A binder at this site on a bacterial lyase faces a mixed chemical problem: the strands and loops present hydrophobic side chains to be covered, alongside charged groups and backbone atoms that need polar partners or water.

Target sequence: MIEPLTPGQGARRVWADSQGAVWVSEWNSGHVSRYQPDTGTWTSWELPGDDPSTYAVYVDDTDTVWLSDFTANALVRFDPTTETFAEFRLPHQPGDVRQILGRSREVWGAESSADHLVLIRPTG

Starting nanobody (VHH): QVQLQESGGGLVQAGGSLRLSCAASGSISSFKSMGWYRQAPGKQRELLASISSGGSTDYADSVKDRFTISRDNAKNTVYLQINSLKPEDTAVYYCNSVEDQPGDWELQYWGQGTQVTVSS

Here is the predicted structure of the unmutated complex.
Amino acid sequence: MIEPLTPGQGARRVWADSQGAVWVSEWNSGHVSRYQPDTGTWTSWELPGDDPSTYAVYVDDTDTVWLSDFTANALVRFDPTTETFAEFRLPHQPGDVRQILGRSREVWGAESSADHLVLIRPTG
Amino acid sequence: QVQLQESGGGLVQAGGSLRLSCAASGSISSFKSMGWYRQAPGKQRELLASISSGGSTDYADSVKDRFTISRDNAKNTVYLQINSLKPEDTAVYYCNSVEDQPGDWELQYWGQGTQVTVSS
């Protein structure tokens, strides 16, 4: 059993990246964490904004991390190489995205309270 | 806040017509574009028509003589008039909207679809 850095962080979803690291959404802390099995190392980052509440996590084929934030009512993109976040506000409030899935160049969120799908993709 | 709801589908005989509606719960004037798609069982979803915020329209070659997209900003609704229907038009029809985002991203919103069934 692998324990998180702090009890009560409120893990909701997990997803592995191409390097075998495990990414965890932490609902109570408003952090996304990464566990590296090869070294046993945890690292965490707080989502931007005031009092974030993150539920969904997905890692795409470029090892970019996608999250939902119920407080911001947004999907959130995290680039671990630059340690930067980008926020994409959902059109319906509350969107309540509990699951994110994707395929090449497409990231889909299921808005559980709105009974709708949202898609984020690059232009061009 | 915006939700998209498709309606107007149903069972129709070949040669018939339907008008599909896509009603938004909020203003549609801010979207870059709205579009209609369809998906038959076992096939990929295909774009049929789109309409920009400025009113410019674009159509797939397969339907451009039979389908017409239009919008009513006062009702926050986009329509697809589908004429001369064939059994091959049987599919679930979906509406979407497209909104540009910073950093060369776009956000699309999709409805749940309305079934169109064309009997021979």

The structures and binding effects described here all come from computational prediction, not from experiments. Numbering is sequential along each chain and follows no antibody scheme. The nanobody starts with its CDR3 loop and adjoining framework paired, backbone to backbone, with a target strand. Each mutant is compared with the baseline, the best design so far, and only favored substitutions carry forward.

## Mutant 1

The binder's Phe31, in CDR1, has no steady contact with the target. What does Phe31Gly do?

Prediction: It is expected to reduce affinity. No reliable pose emerges, and the contacts do not explain why.

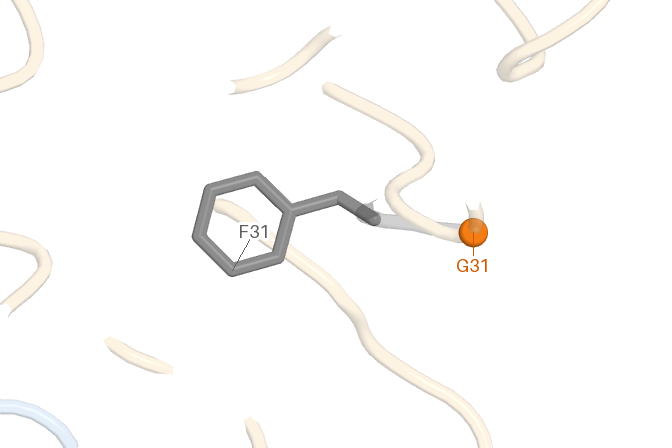
Phe31Gly overlaid on the baseline pose, with old in gray and new in orange; target residues, blue in other close-ups, are too distant to draw. Each close-up shows one of several predicted models, with close polar atoms joined by dashes; some don't hold up in repeat predictions, and the text doesn't count them.

## Mutant 2

Trp105 in CDR3 nestles against the target's Trp66, Arg77, Phe88, Ile120, Arg121 and Pro122. How does Trp105Ser fare?

Prediction: The calculation disfavors it and cannot place the binder confidently. Serine is probably too small to cover the surface the indole occupies.

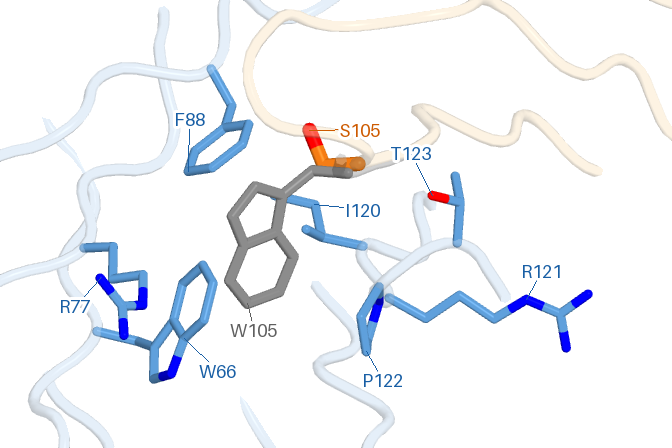
Trp105Ser overlaid near target Trp66, Arg77, Phe88 and Ile120.

## Mutant 3

In CDR3, Asp104 forms backbone hydrogen bonds with target Thr123, while Leu107 rests on target Val118 and Ile120. What follows from Asp104Asn + Leu107Gly?

Prediction: Lower affinity is expected, and the pose is uncertain. Glycine plausibly removes hydrophobic packing and loosens the paired strand, although the substitutions' effects cannot be separated.

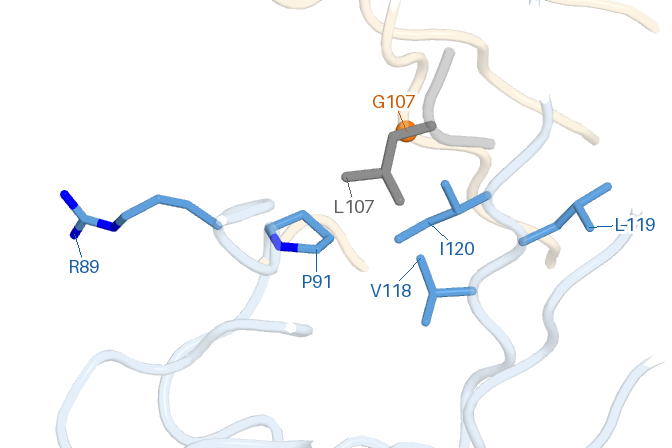
Leu107Gly overlaid near target Pro91, Val118 and Ile120.

## Mutant 4

Binder Glu106 makes a salt bridge and a backbone pairing with target Arg121 and touches Thr123. Its neighbor Leu107 covers target Val118 and Ile120. How does Glu106Asn + Leu107Ile compare?

Prediction: The pair is disfavored by the calculation, with no dependable pose. Either the lost charge or isoleucine's branching near the backbone could be responsible.

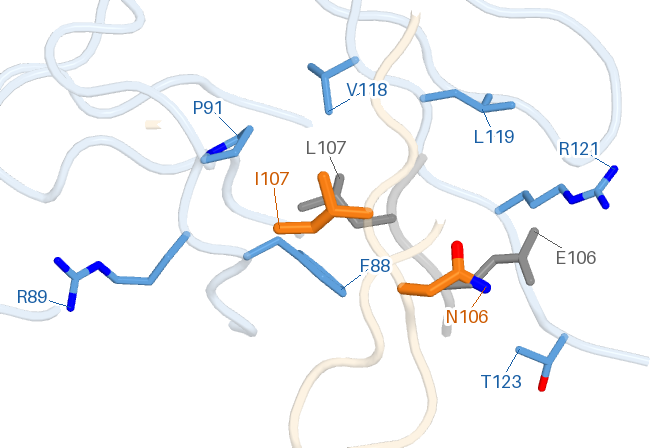
Glu106Asn + Leu107Ile overlaid near target Val118, Arg121 and Thr123.

## Mutant 5

Tyr109 in CDR3 lies against target Pro91 and Val118. What is the effect of Tyr109Arg?

Prediction: This substitution is expected to reduce affinity. The binder's placement is unclear, but a flexible cation probably suits these nonpolar neighbors less than an aromatic ring does.

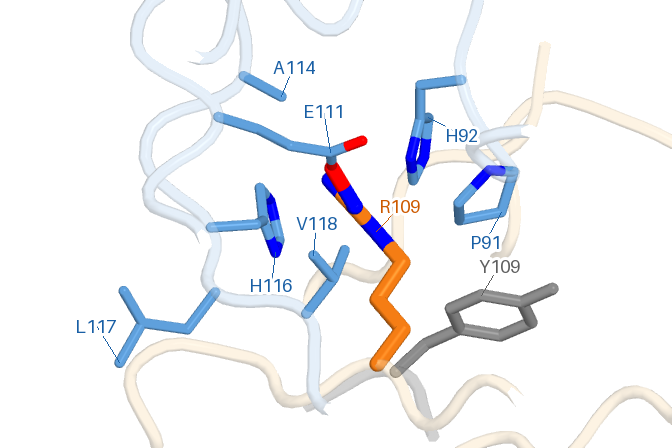
Tyr109Arg beside target Pro91, His92, Glu111 and Val118.

## Mutant 6

Binder Glu106 pairs with target Arg121, and binder Leu107 contacts target Val118 and Ile120. What happens with Glu106Leu + Leu107Glu?

Prediction: The calculation disfavors it and settles on no clear pose. Moving the carboxylate may both break the salt bridge and press a charge against hydrophobic residues.

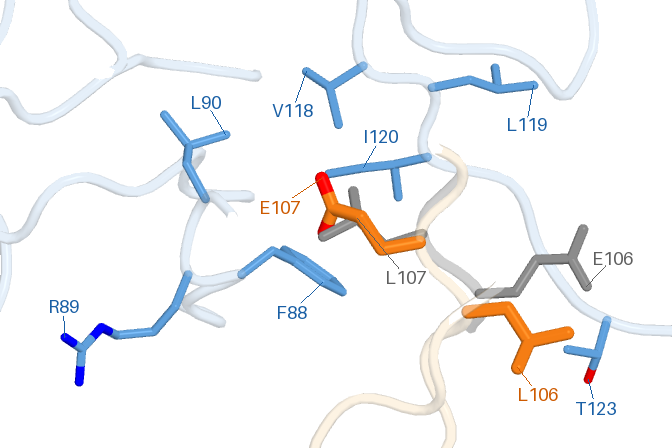
Glu106Leu + Leu107Glu overlaid near target Val118, Leu119 and Ile120.

## Mutant 7

The target surface around binder Trp105 includes Arg77 and Arg121 as well as Trp66 and Phe88. How does it receive Trp105Glu?

Prediction: Affinity is expected to fall, and the complex is poorly defined. Taken with the serine result, this suggests that the site needs broad packing, which attraction to arginine cannot replace.

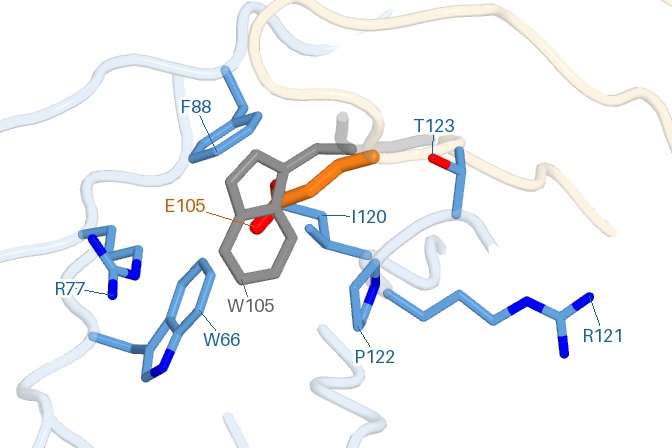
Trp105Glu overlaid near target Trp66, Arg77, Phe88 and Arg121.

## Mutant 8

In CDR3, Glu99 has no steady target partner, while Gln108 touches target Leu119 and pairs with its backbone. What does Glu99Tyr + Gln108Tyr do?

Prediction: It is expected to enhance affinity greatly and becomes the baseline. Tyr99 reaches target Pro91. Tyr108 keeps the Leu119 contacts and adds packing and a hydrogen bond with target Arg121. Binder Gln101 gains a hydrogen bond to the backbone of target Arg89.

Meanwhile, binder Glu106 loses its salt bridge and packing with Arg121, and binder Trp110 loses its backbone bond to target Leu117. The added aromatic packing probably outweighs these losses, though this mutant cannot apportion credit between the tyrosines.

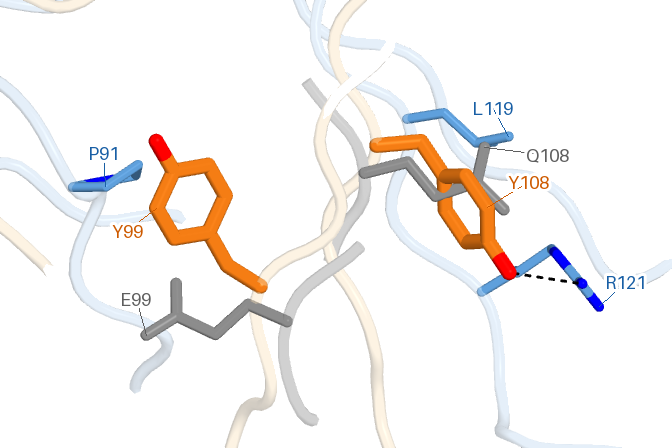
Glu99Tyr + Gln108Tyr beside target Pro91, Leu119 and Arg121.

## Mutant 9

Binder Tyr99 now leans on Pro91 in a target loop. How does Tyr99Val compare?

Prediction: Valine is disfavored by the calculation. It makes no steady target contact, and hydrogen bonds from binder Gln101 to target Arg89 and binder Tyr109 to target Glu111 disappear. Although hydrophobic, valine seems too short to reach the proline.

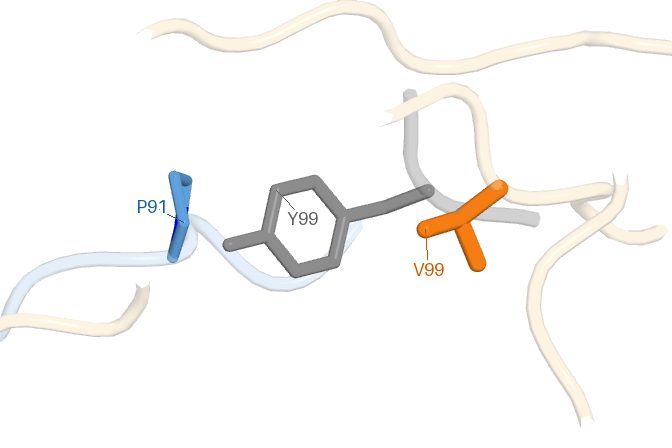
Tyr99Val beside target Pro91.

## Mutant 10

Ser33 in CDR1 makes no lasting contact with the target. What follows from Ser33Gly?

Prediction: Reduced affinity is expected. Gly33 also lacks a target partner, but other contacts shift. The binder's N-terminus gains contacts with target Pro91 and His92, its Leu107 trades target Val118 for Pro91, and its Gln101 loses the Arg89 bond. Serine may support the neighboring loop geometry.

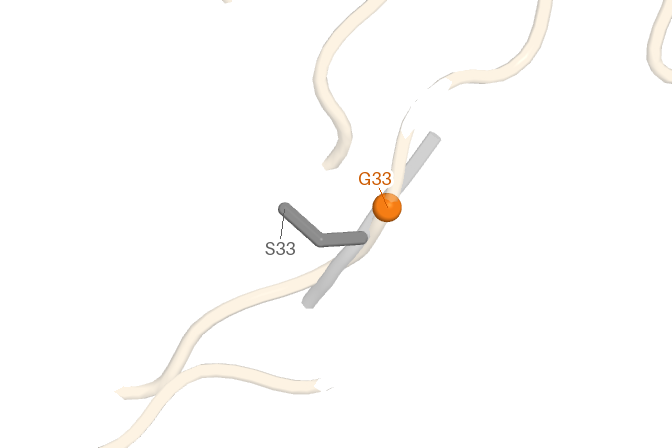
Ser33Gly, with no target residue near enough to draw.

## Mutant 11

Binder Tyr99 touches target Pro91, and binder Tyr108 spans target Leu119 and Arg121. What happens with Tyr99Leu + Tyr108Arg?

Prediction: The calculation strongly disfavors it and gives no trustworthy pose. Both rings are gone, and the new arginine may be repelled by target Arg121.

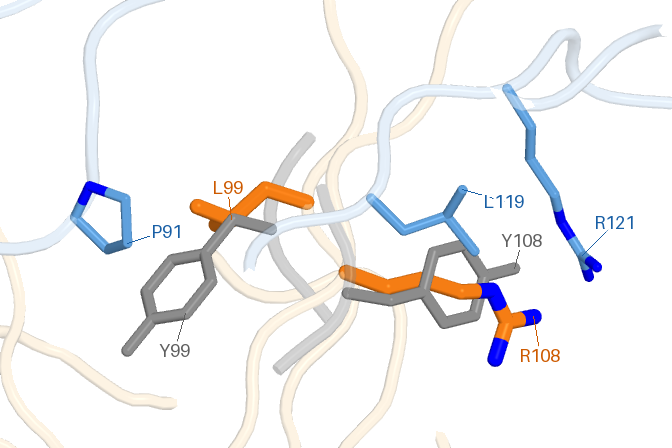
Tyr99Leu + Tyr108Arg beside target Pro91, Leu119 and Arg121.

## Mutant 12

Tyr99Gln + Tyr108Arg replaces the same binder rings over target Pro91, Leu119 and Arg121, with a polar amide at position 99. How does it fare?

Prediction: Affinity is expected to drop sharply, with the pose again unresolved. The shared arginine could be to blame, but so could the loss of Tyr99.

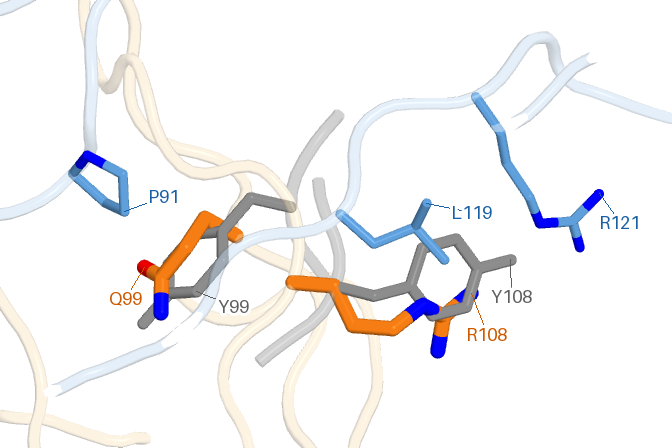
Tyr99Gln + Tyr108Arg overlaid near target Pro91, Leu119 and Arg121.

## Mutant 13

Binder Glu106 retains its backbone pairing with target Arg121 and contact with Thr123, while binder Leu107 sits on target Val118 and Ile120. What does Glu106Asp + Leu107Tyr do?

Prediction: It is heavily disfavored by the calculation, which finds no convincing placement. Aspartate generally suits strands poorly, and tyrosine may be too bulky here; either could disturb the pairing.

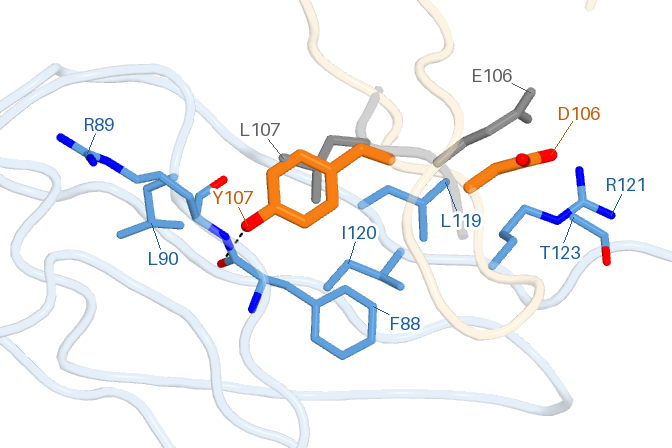
Glu106Asp + Leu107Tyr beside target Phe88, Ile120, Arg121 and Thr123.

## Mutant 14

The ring of binder Tyr99 meets target Pro91. What is the effect of Tyr99Arg alone?

Prediction: A large reduction in affinity is expected. Arg99 finds no steady partner, the hydrogen bonds to target Arg89 and Glu111 vanish, and binder Leu107 shifts from target Val118 to Pro91. Length apparently cannot substitute for a flat ring against proline.

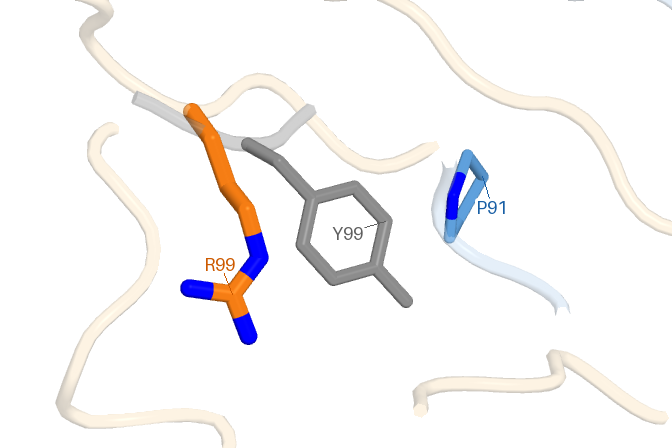
Tyr99Arg beside target Pro91.

## Mutant 15

Binder Tyr99 covers target Pro91, and binder Leu107 covers target Val118 and Ile120. How does Tyr99His + Leu107Val compare?

Prediction: The calculation disfavors it by a wide margin and leaves the pose in doubt. Both replacements are smaller and may pack incompletely, though neither is tested alone.

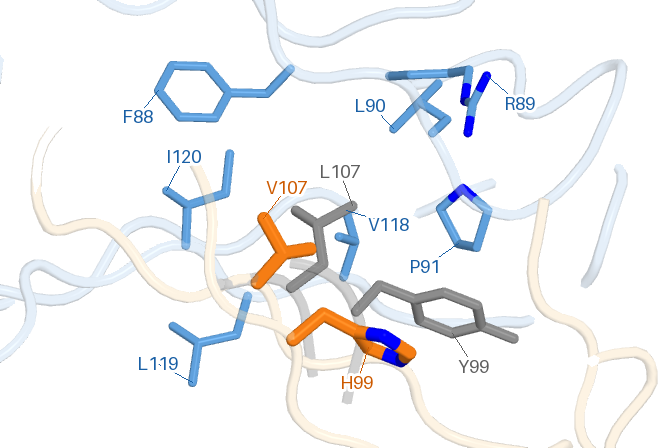
Tyr99His + Leu107Val beside target Pro91, Val118 and Ile120.

## Mutant 16

Phe31 in CDR1 still has no steady target contact. What does Phe31Gly do in a baseline carrying Tyr99 and Tyr108?

Prediction: Here it is expected to enhance affinity greatly, and it is kept. Gly31 has no steady target contact either, but framework Gln3 gains packing and a hydrogen bond with target His92, plus a backbone hydrogen bond with target His116. A more flexible CDR1 may let the N-terminus settle once the tyrosines are present. The same substitution is disfavored in the starting design, so its value depends on context.

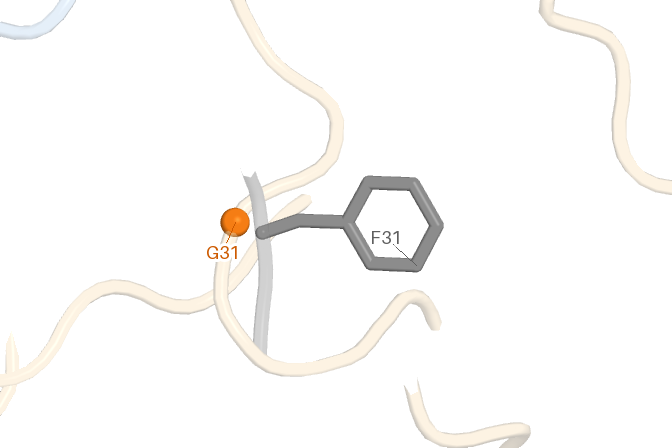
Phe31Gly, with no target residue close enough to show.

## What this target wants

The best design overall is Phe31Gly + Glu99Tyr + Gln108Tyr, which the calculation strongly favors over the start and models with a confident interface.

Final sequence: QVQLQESGGGLVQAGGSLRLSCAASGSISSGKSMGWYRQAPGKQRELLASISSGGSTDYADSVKDRFTISRDNAKNTVYLQINSLKPEDTAVYYCNSVYDQPGDWELYYWGQGTQVTVSS

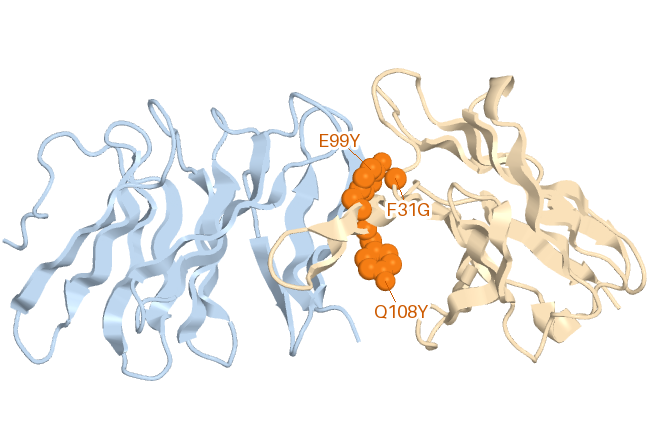
The final complex, with the target pale blue, the binder pale orange and the changed side chains as orange spheres.

The predictions favor a binder whose residues 104 to 110 pair with the backbone of target residues 117 to 123. Along this stretch, they favor a large aromatic Trp105 against target Trp66 and Phe88, and Tyr109 against target Pro91 and Val118, where it also hydrogen-bonds to Glu111. Glu106 and the aliphatic Leu107 are worth retaining, although they are changed only in double mutants.

The calculation also prefers tyrosines at binder positions 99 and 108, the first on target Pro91 and the second across target Leu119 and Arg121. In CDR1, it favors keeping Ser33, and favors Gly31 only in the design carrying both tyrosines.

It disfavors small or charged replacements for the binder's rings at 99 and 105, arginine at 109, and both combinations that put arginine at 108. Aromatic packing along a paired backbone appears to matter more to predicted affinity than matching the target's charges.